The starting design, an antibody Fv, sat against human lysosomal thioesterase PPT2 with its VH loops over a largely hydrophobic patch and its VL loops alongside. All structures and binding outcomes described here came from computation, and none was measured.

Target sequence: SYKPVIVVHGLFDSSYSFRHLLEYINETHPGTVVTVLDLFDGRESLRPLWEQVQGFREAVVPIMAKAPQGVHLICYSQGGLVCRALLSVMDDHNVDSFISLSSPQMGQYGDTDYLKWLFPTSMRSNLYRICYSPWGQEFSICNYWHDPHHDDLYLNASSFLALINGERDHPNATVWRKNFLRVGHLVLIGGPDDGVITPWQSSFFGFYDANETVLEMEEQLVYLRDSFGLKTLLARGAIVRCPMAGISHTAWHSNRTLYETCIEPWLS

Starting design: VH: QVQLVQSGAEVKKPGSSVKVSCKASGGTFSDYAISWVRQAPGQGLEYLGYIIPIFGTAKYNEKFKGRVTITADKSTSTAYMELSSLRSEDTAVYYCARGPGYSDFWEGYFDYWGQGTMVTVSS VL: DVVMTQSPLSLPVTLGQPASISCRSSQSLVYRDGNTYLYWFQQRPGQSPRRLIYKVSNRDSGVPDRFSGSGSGTDFTLKISRVEAEDVGVYYCMQGTRWPYTFGQGTKLEIK

Folding the sequences together gives this model.
Amino acid sequence: SYKPVIVVHGLFDSSYSFRHLLEYINETHPGTVVTVLDLFDGRESLRPLWEQVQGFREAVVPIMAKAPQGVHLICYSQGGLVCRALLSVMDDHNVDSFISLSSPQMGQYGDTDYLKWLFPTSMRSNLYRICYSPWGQEFSICNYWHDPHHDDLYLNASSFLALINGERDHPNATVWRKNFLRVGHLVLIGGPDDGVITPWQSSFFGFYDANETVLEMEEQLVYLRDSFGLKTLLARGAIVRCPMAGISHTAWHSNRTLYETCIEPWLS
Amino acid sequence: QVQLVQSGAEVKKPGSSVKVSCKASGGTFSDYAISWVRQAPGQGLEYLGYIIPIFGTAKYNEKFKGRVTITADKSTSTAYMELSSLRSEDTAVYYCARGPGYSDFWEGYFDYWGQGTMVTVSS
Amino acid sequence: DVVMTQSPLSLPVTLGQPASISCRSSQSLVYRDGNTYLYWFQQRPGQSPRRLIYKVSNRDSGVPDRFSGSGSGTDFTLKISRVEAEDVGVYYCMQGTRWPYTFGQGTKLEIK
Repeated sequence: SYKPVIVVHGLFDSSYSFRHLLEYINETHPGTVVTVLDLFDGRESLRPLWEQVQGFREAVVPIMAKAPQGVHLICYSQGGLVCRALLSVMDDHNVDSFISLSSPQMGQYGDTDYLKWLFPTSMRSNLYRICYSPWGQEFSICNYWHDPHHDDLYLNASSFLALINGERDHPNATVWRKNFLRVGHLVLIGGPDDGVITPWQSSFFGFYDANETVLEMEEQLVYLRDSFGLKTLLARGAIVRCPMAGISHTAWHSNRTLYETCIEPWLS
Repeated sequence: QVQLVQSGAEVKKPGSSVKVSCKASGGTFSDYAISWVRQAPGQGLEYLGYIIPIFGTAKYNEKFKGRVTITADKSTSTAYMELSSLRSEDTAVYYCARGPGYSDFWEGYFDYWGQGTMVTVSS
Repeated sequence: DVVMTQSPLSLPVTLGQPASISCRSSQSLVYRDGNTYLYWFQQRPGQSPRRLIYKVSNRDSGVPDRFSGSGSGTDFTLKISRVEAEDVGVYYCMQGTRWPYTFGQGTKLEIK
């Protein structure tokens, strides 16, 4: 009776991380077919995002084909970028709810715990030197690294994020926008206590300007130009924003209140 | 100034493995990608793969996938290349070379090379 | 893989005369950032390779100004305005734009 749910994990992650989410769905929507995609686990999640998009596309096609009434996507962290690219490149997707669970949708400009361990000083201010090179773009974190102090390098070097955001001209922009707009709802989830996504407002399509002042979604050029359909979706009433404080990055898929408030209502 | 010092020459039998080390000094190891390139006697250069130590993972030339393992030990500032299931055609000098880093990212592609490690595979 | 083709493969030159080495790629080497990651290396007998030129035309520190690089897209050239005895060796071009990164076959420069 309920639409199937497809779950896409994040960086250094695996399908096991979602066991609590699966329990919550089973309790509230019994009989729902939930598939947690078991691809690009652990360090394989560092492979270029376009490779991941291709692999996940191959995995979702048969699931969508068996569900002509539609499916839902729940996409966590880096997985939310994979899913947004999927929705752009698939002209025949049947996704109703795209649920973005603390994903760096406008990019990342923050040290990870393992980078802080290795480079206790100024790592985020220097990562652009590696990331905005052909060598760095072969790794997923560099595909969405967004240094607000080197925006010209980001715009020129990004192999992924600048393209799917329509921040750099490309021949597929119109088609990708059309495909993305086929989604029924875009559900944006995140919060100030995440601790990893930097700025946390990236999960809501906000991001830093050159002074590290956060501009919200409606202040972003990609929104104002409607580059990939955000303005159209908002005007259509299809964007849901569900911020929640008090949740750390690894707890989004294991917090019952978060599930009941932000996820459950969209799993028709 | 950066120096890359490699382990000494090795003679190996077919079917065995070799692990070549590349120790960086005179700079910050984790600041740079480390590449591995080989040169068979009288032949040109062939790219094996590279590692960016801060990410802890490597990118491999598909020609060698399944036989080559590239790793880094940040505590000793040393990168390693291990080639398994050795054949006579793997006889070559193996070089490590520095890639892009913090201070020289546009200029740092292969600006410093190790001295080379001769690996001879003979029965 | 991007195939890098050098010409000539053997280059005998009289001391003091110019030398020119061609390198052609099977695909454009212009990366999305507008840069062209094409490199030239010199390998003297018995030594590790040494980088001469990075990103088509930029000479490394300590490389004599008689060496110059030029080209765009798929066609590149290394020139030596006046060959000296110390220039003997094998010269390689390399592309760093598209994985896997690849080298040309090498050009052996010799003094007549």

Numbering is sequential along each chain, and residues without a VH or VL label belong to the target. W135 was flanked by VH Y50, VH P100, VH Y109 and VL Y101, while the second VH loop covered F139. Nearby, VH K59 formed salt bridges with E51 and E138, and the first VL loop lay over P134, N156 and A157.

The first step combined VH G99Y/G101Q with VL D33T. The glycines made almost no contact, whereas VL D33 rested on N156 and A157 and shared a backbone hydrogen bond with N156. The predicted verdict was much worse binding, and the starting design was retained. The variant could not be placed reliably, leaving open whether larger side chains crowded the third VH loop or the VL contact was disturbed.

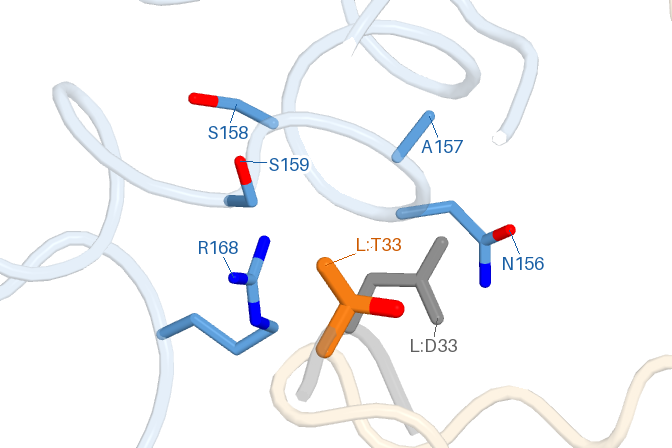
VL D33T near target N156, A157 and R168, with the old side chain gray, the new one orange and target residues blue. In every panel, a dashed line is a polar contact in that particular model; the discussion ignores those that don't recur across predictions.

The second step made VH T57I/Y102F and VL R98H. VH T57 had touched L46 and F139, VH Y102 had lain against M123, N126, R129 and I130, and VL R98 had no lasting partner. With these substitutions the complex was expected to be far more stable, and this became the best design so far. In a shifted pose, VH F102 nestled among F119, I130, W135 and F139, with a backbone hydrogen bond to S122. VH I57 met L46, and VL H98 stayed out of contact. Shedding the VH hydroxyls plausibly suited these nonpolar surroundings, although no substitution was tested alone.

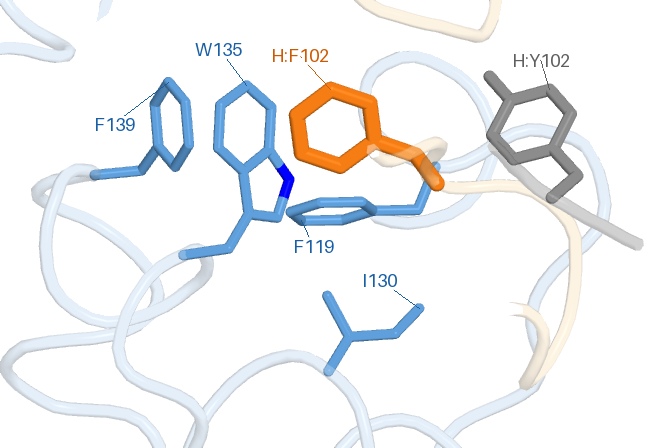
VH Y102F with target F119, I130, W135 and F139.

Next, VL Y37I replaced a tyrosine that leaned on P134. It was a large predicted loss for binding and was discarded. No dependable pose emerged. Aromatic rings stack well against proline, and a shorter, branched isoleucine probably could not supply that flat face.

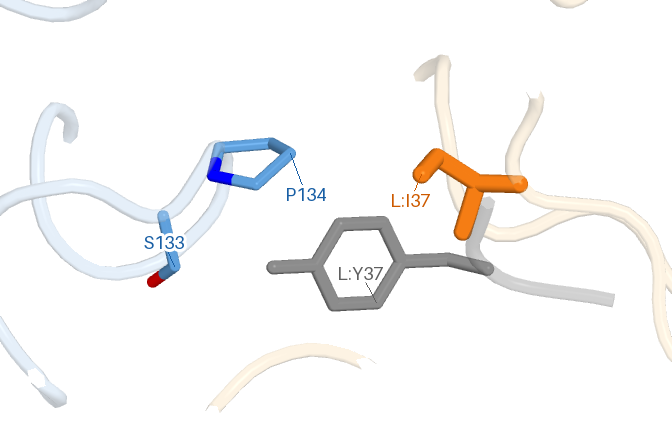
VL Y37I beside target S133 and P134.

VH S30T/I57T then altered a serine with no regular contact and the isoleucine touching L46. Binding after this pair was computed to be sharply reduced, and neither was kept. The pose moved, neither threonine held the target, and VH F102 lost W135. The missing hydrophobic contact at VH 57 was the likelier cause, though VH S30T could have contributed.

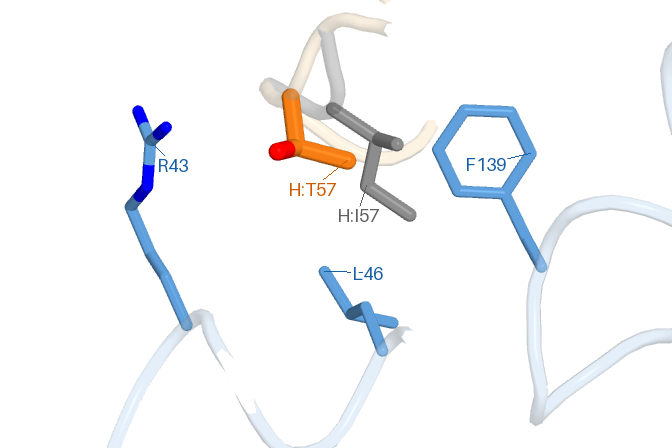
VH I57T near target R43, L46 and F139.

The fifth step, VH I57T/F102W, changed the same isoleucine and enlarged the ring seated among F119, I130, W135 and F139. With both in place, the modelled engagement was much poorer than that of the best design so far, which stood. The tryptophan kept those neighbours but lacked the backbone hydrogen bond to S122, and VH T57 again left L46. This added to the suspicion on threonine without clearing the larger ring.

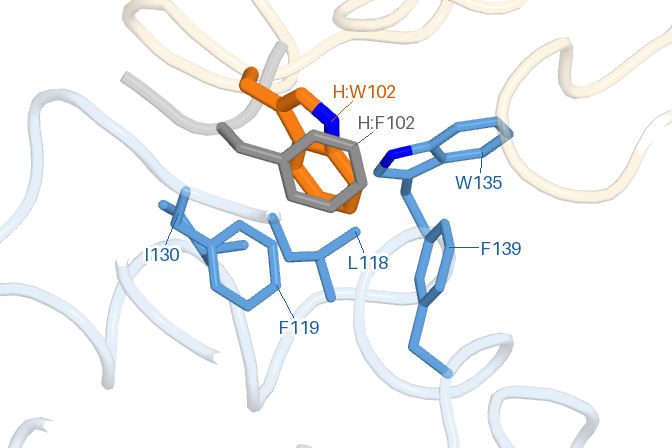
VH F102W with target L118, F119, I130, W135 and F139.

Under evaluation next was VH D31Y/G99E, replacing an aspartate that grazed P120 and T121 and a glycine without a partner. The result was a predicted looser binder, which was set aside. It adopted a different pose, with VH Y31 against F119, N126, L127 and R129, and VH E99 against W135. As in the first step, a side chain at VH 99 may have been hard to accommodate.

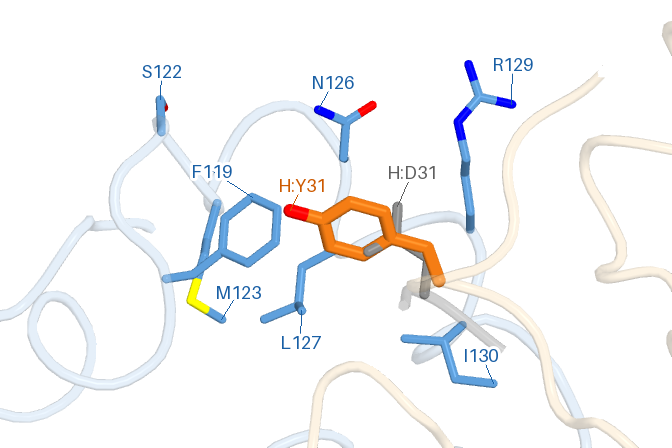
VH D31Y near target F119, N126, L127 and R129.

The seventh step joined VH Y50W/S103T to VL W99R. VH Y50 had contacted W135, VH S103 had skimmed T121 and S122, and VL W99 had no consistent contact. The computed verdict was roughly steady binding, so nothing was carried forward. VH W50 reached W135 and E138, and VH T103 met T121. VL R99 formed a salt bridge with E138 and a hydrogen bond to the P134 backbone. The contacts did not explain why these additions brought no benefit.

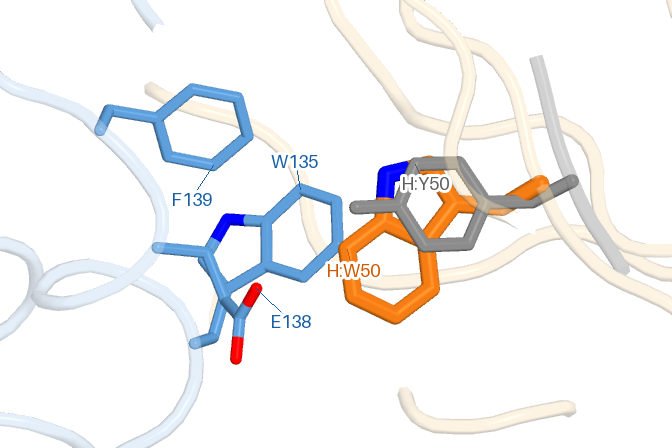
VH Y50W beside target W135, E138 and F139.

The eighth step introduced VH D31Y/F105N and VL Y101W. Beforehand, VH D31 brushed P120 and T121, VH F105 lay against R129, and VL Y101 only just reached W135. On acquiring these substitutions, the binder was expected to form a more stable complex, and it became the best design so far. VH Y31 covered L118 and P120 and hydrogen-bonded to the W117 backbone, VL W101 settled against W135, and VH N105 let go of R129. Larger rings probably filled loosely occupied space, though the credit could not be divided. VH D31Y was evidently tolerable here, pointing toward VH G99E in the sixth step.

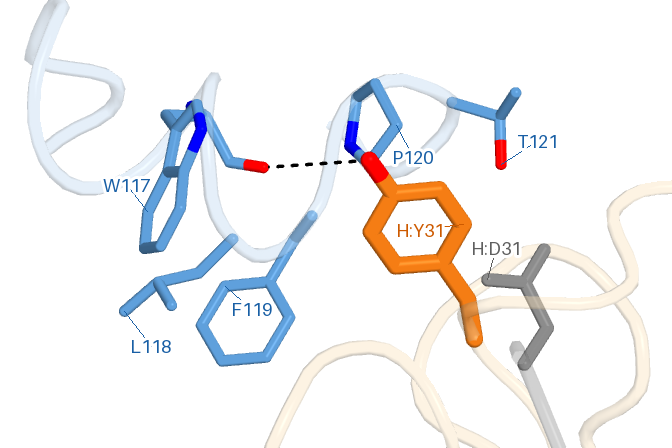
VH D31Y with target W117, L118 and P120.

VH Y31T/P100Q and VL Y37M followed, removing the new tyrosine at L118 and P120, a proline against W135, and the tyrosine on P134. Together they were a heavy loss for predicted binding and were dropped. The variant had no trustworthy placement. Each substitution removed a ring from the interface, so any of them might have been responsible.

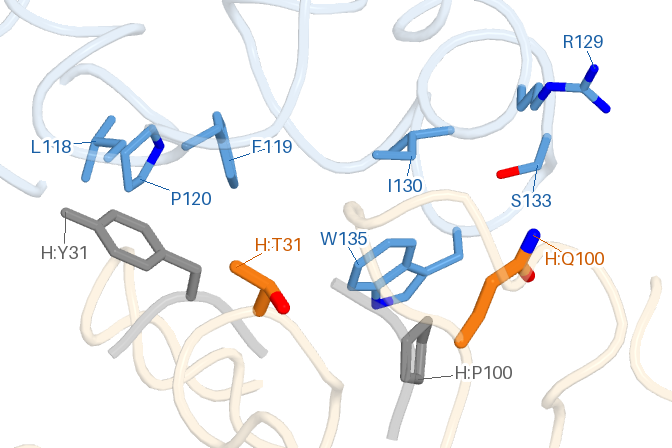
VH Y31T/P100Q near target L118, P120, I130 and W135.

The tenth step made VH I54M/K59R and VL G34A. VH I54 had scarcely reached W117, VH K59 had paired with E138, and VL G34 had stood clear. Modelled binding afterwards was essentially unchanged, and the variant was not adopted. VH M54 rested on W117, VH R59 preserved the salt bridge, and VL A34 remained unengaged. Conserving hydrophobicity and charge apparently conserved the fit.

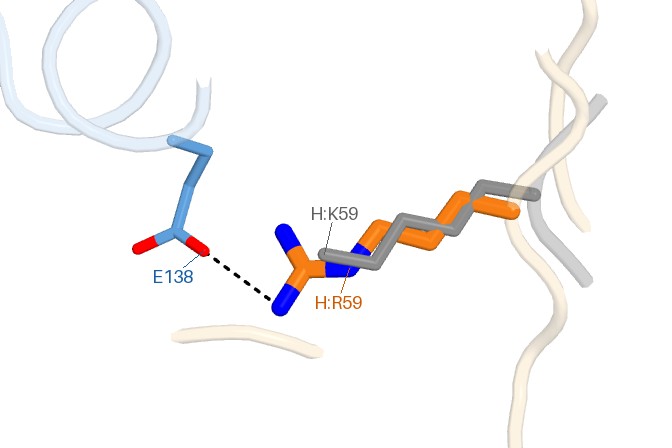
VH K59R beside target E138.

VL W99R was then tried alone, at a tryptophan that still lacked a regular partner. With it in place, the target was predicted to be engaged about as well as by the best design so far, which was retained. The arginine again formed a salt bridge with E138. That glutamate already paired with VH K59, and another ion pair may only have repaid the cost of displacing water.

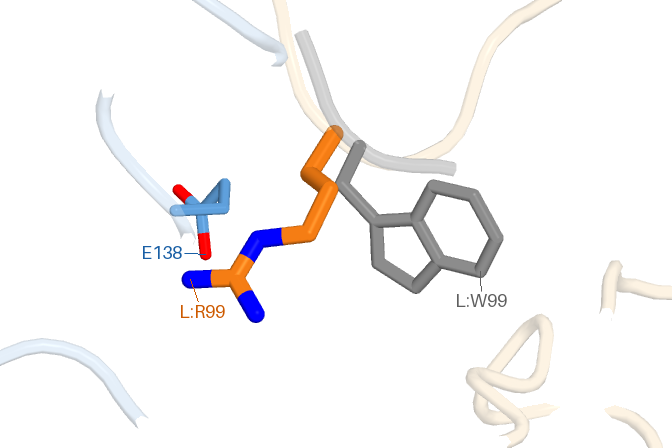
VL W99R beside target E138.

The twelfth step evaluated VH Y50W/K59R with VL G96A. VH Y50 had touched and hydrogen-bonded to W135, VH K59 had paired with E138, and VL G96 had grazed P134. The resulting binder was computed to be tighter and became the best design so far. VH W50 gave up the hydrogen bond but spanned W135 and F139, VH R59 kept the salt bridge, and VL A96 stayed at the edge of P134. Broader aromatic cover and a stiffer VL loop were both possible reasons. Each VH substitution had appeared in a neutral step, so the gain may have depended on their context or on the alanine.

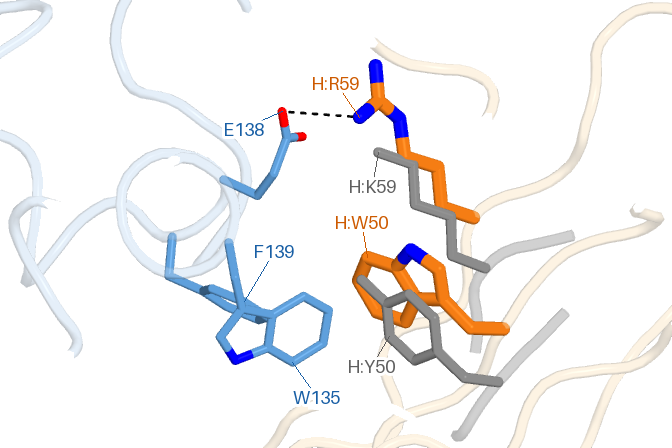
VH Y50W/K59R with target W135, E138 and F139.

VH G56Y next replaced a glycine in marginal contact with R43. The predicted verdict was little change in binding, and the glycine stayed. The tyrosine lay against R43 while VH I57 lost that contact, suggesting an even exchange.

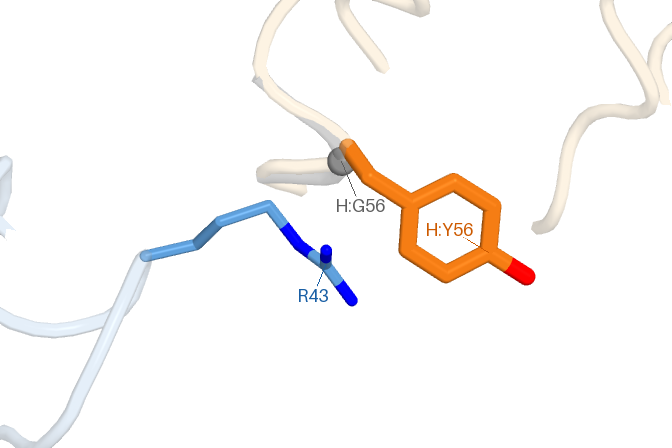
VH G56Y beside target R43.

The fourteenth step, VH I57Q/F102P, changed the isoleucine against R43 and L46 and the phenylalanine among F119, I130, W135 and F139. Given this pair, the complex was expected to be far less stable, and the variant was rejected. The pose shifted, and although VH Q57 retained its neighbours, VH P102 merely brushed R129. Vacating the hydrophobic cluster and constraining the backbone probably hurt, but the polar glutamine could have shared the blame.

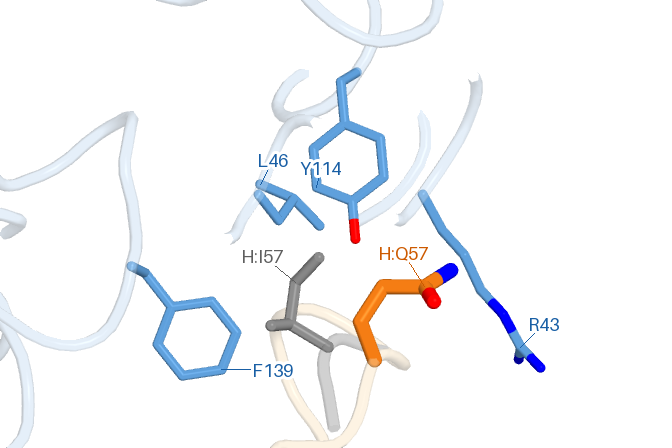
VH I57Q near target R43, L46, Y114 and F139.

The best design overall came from the twelfth step and carried VH D31Y/Y50W/T57I/K59R/Y102F/F105N and VL G96A/R98H/Y101W. It was predicted to bind far better than the starting design, through a confidently modelled interface.

Final design: VH: QVQLVQSGAEVKKPGSSVKVSCKASGGTFSYYAISWVRQAPGQGLEYLGWIIPIFGIARYNEKFKGRVTITADKSTSTAYMELSSLRSEDTAVYYCARGPGFSDNWEGYFDYWGQGTMVTVSS VL: DVVMTQSPLSLPVTLGQPASISCRSSQSLVYRDGNTYLYWFQQRPGQSPRRLIYKVSNRDSGVPDRFSGSGSGTDFTLKISRVEAEDVGVYYCMQATHWPWTFGQGTKLEIK

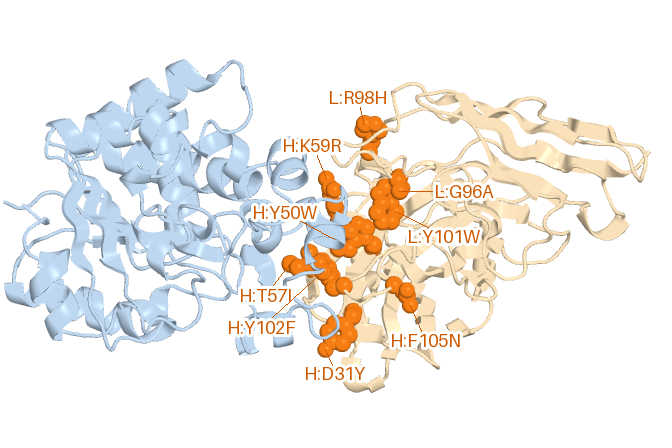
The whole final complex, with the target pale blue, the binder pale orange and side chains that differ from the start as orange spheres.

The predictions favored a binder that surrounded W135 and F139 with nonpolar rings: phenylalanine at VH 102, also reaching F119 and I130, proline at VH 100, and tryptophans at VH 50, VH 106 and VL 101. Around this core they favored tyrosine at VL 37 against P134, tyrosine at VH 31 against P120, isoleucine at VH 57 against L46, and a positive side chain at VH 59 facing E138. Of these preferences, only that at VL 37 was tested in isolation. Extra contacts from VL 99 or VH 56 offered no predicted advantage. The changes to avoid, judged mostly from combined substitutions, were loss of the ring at VL 37, polar residues at VH 57, proline or possibly tryptophan at VH 102, and bulky or charged replacements for the glycine at VH 99.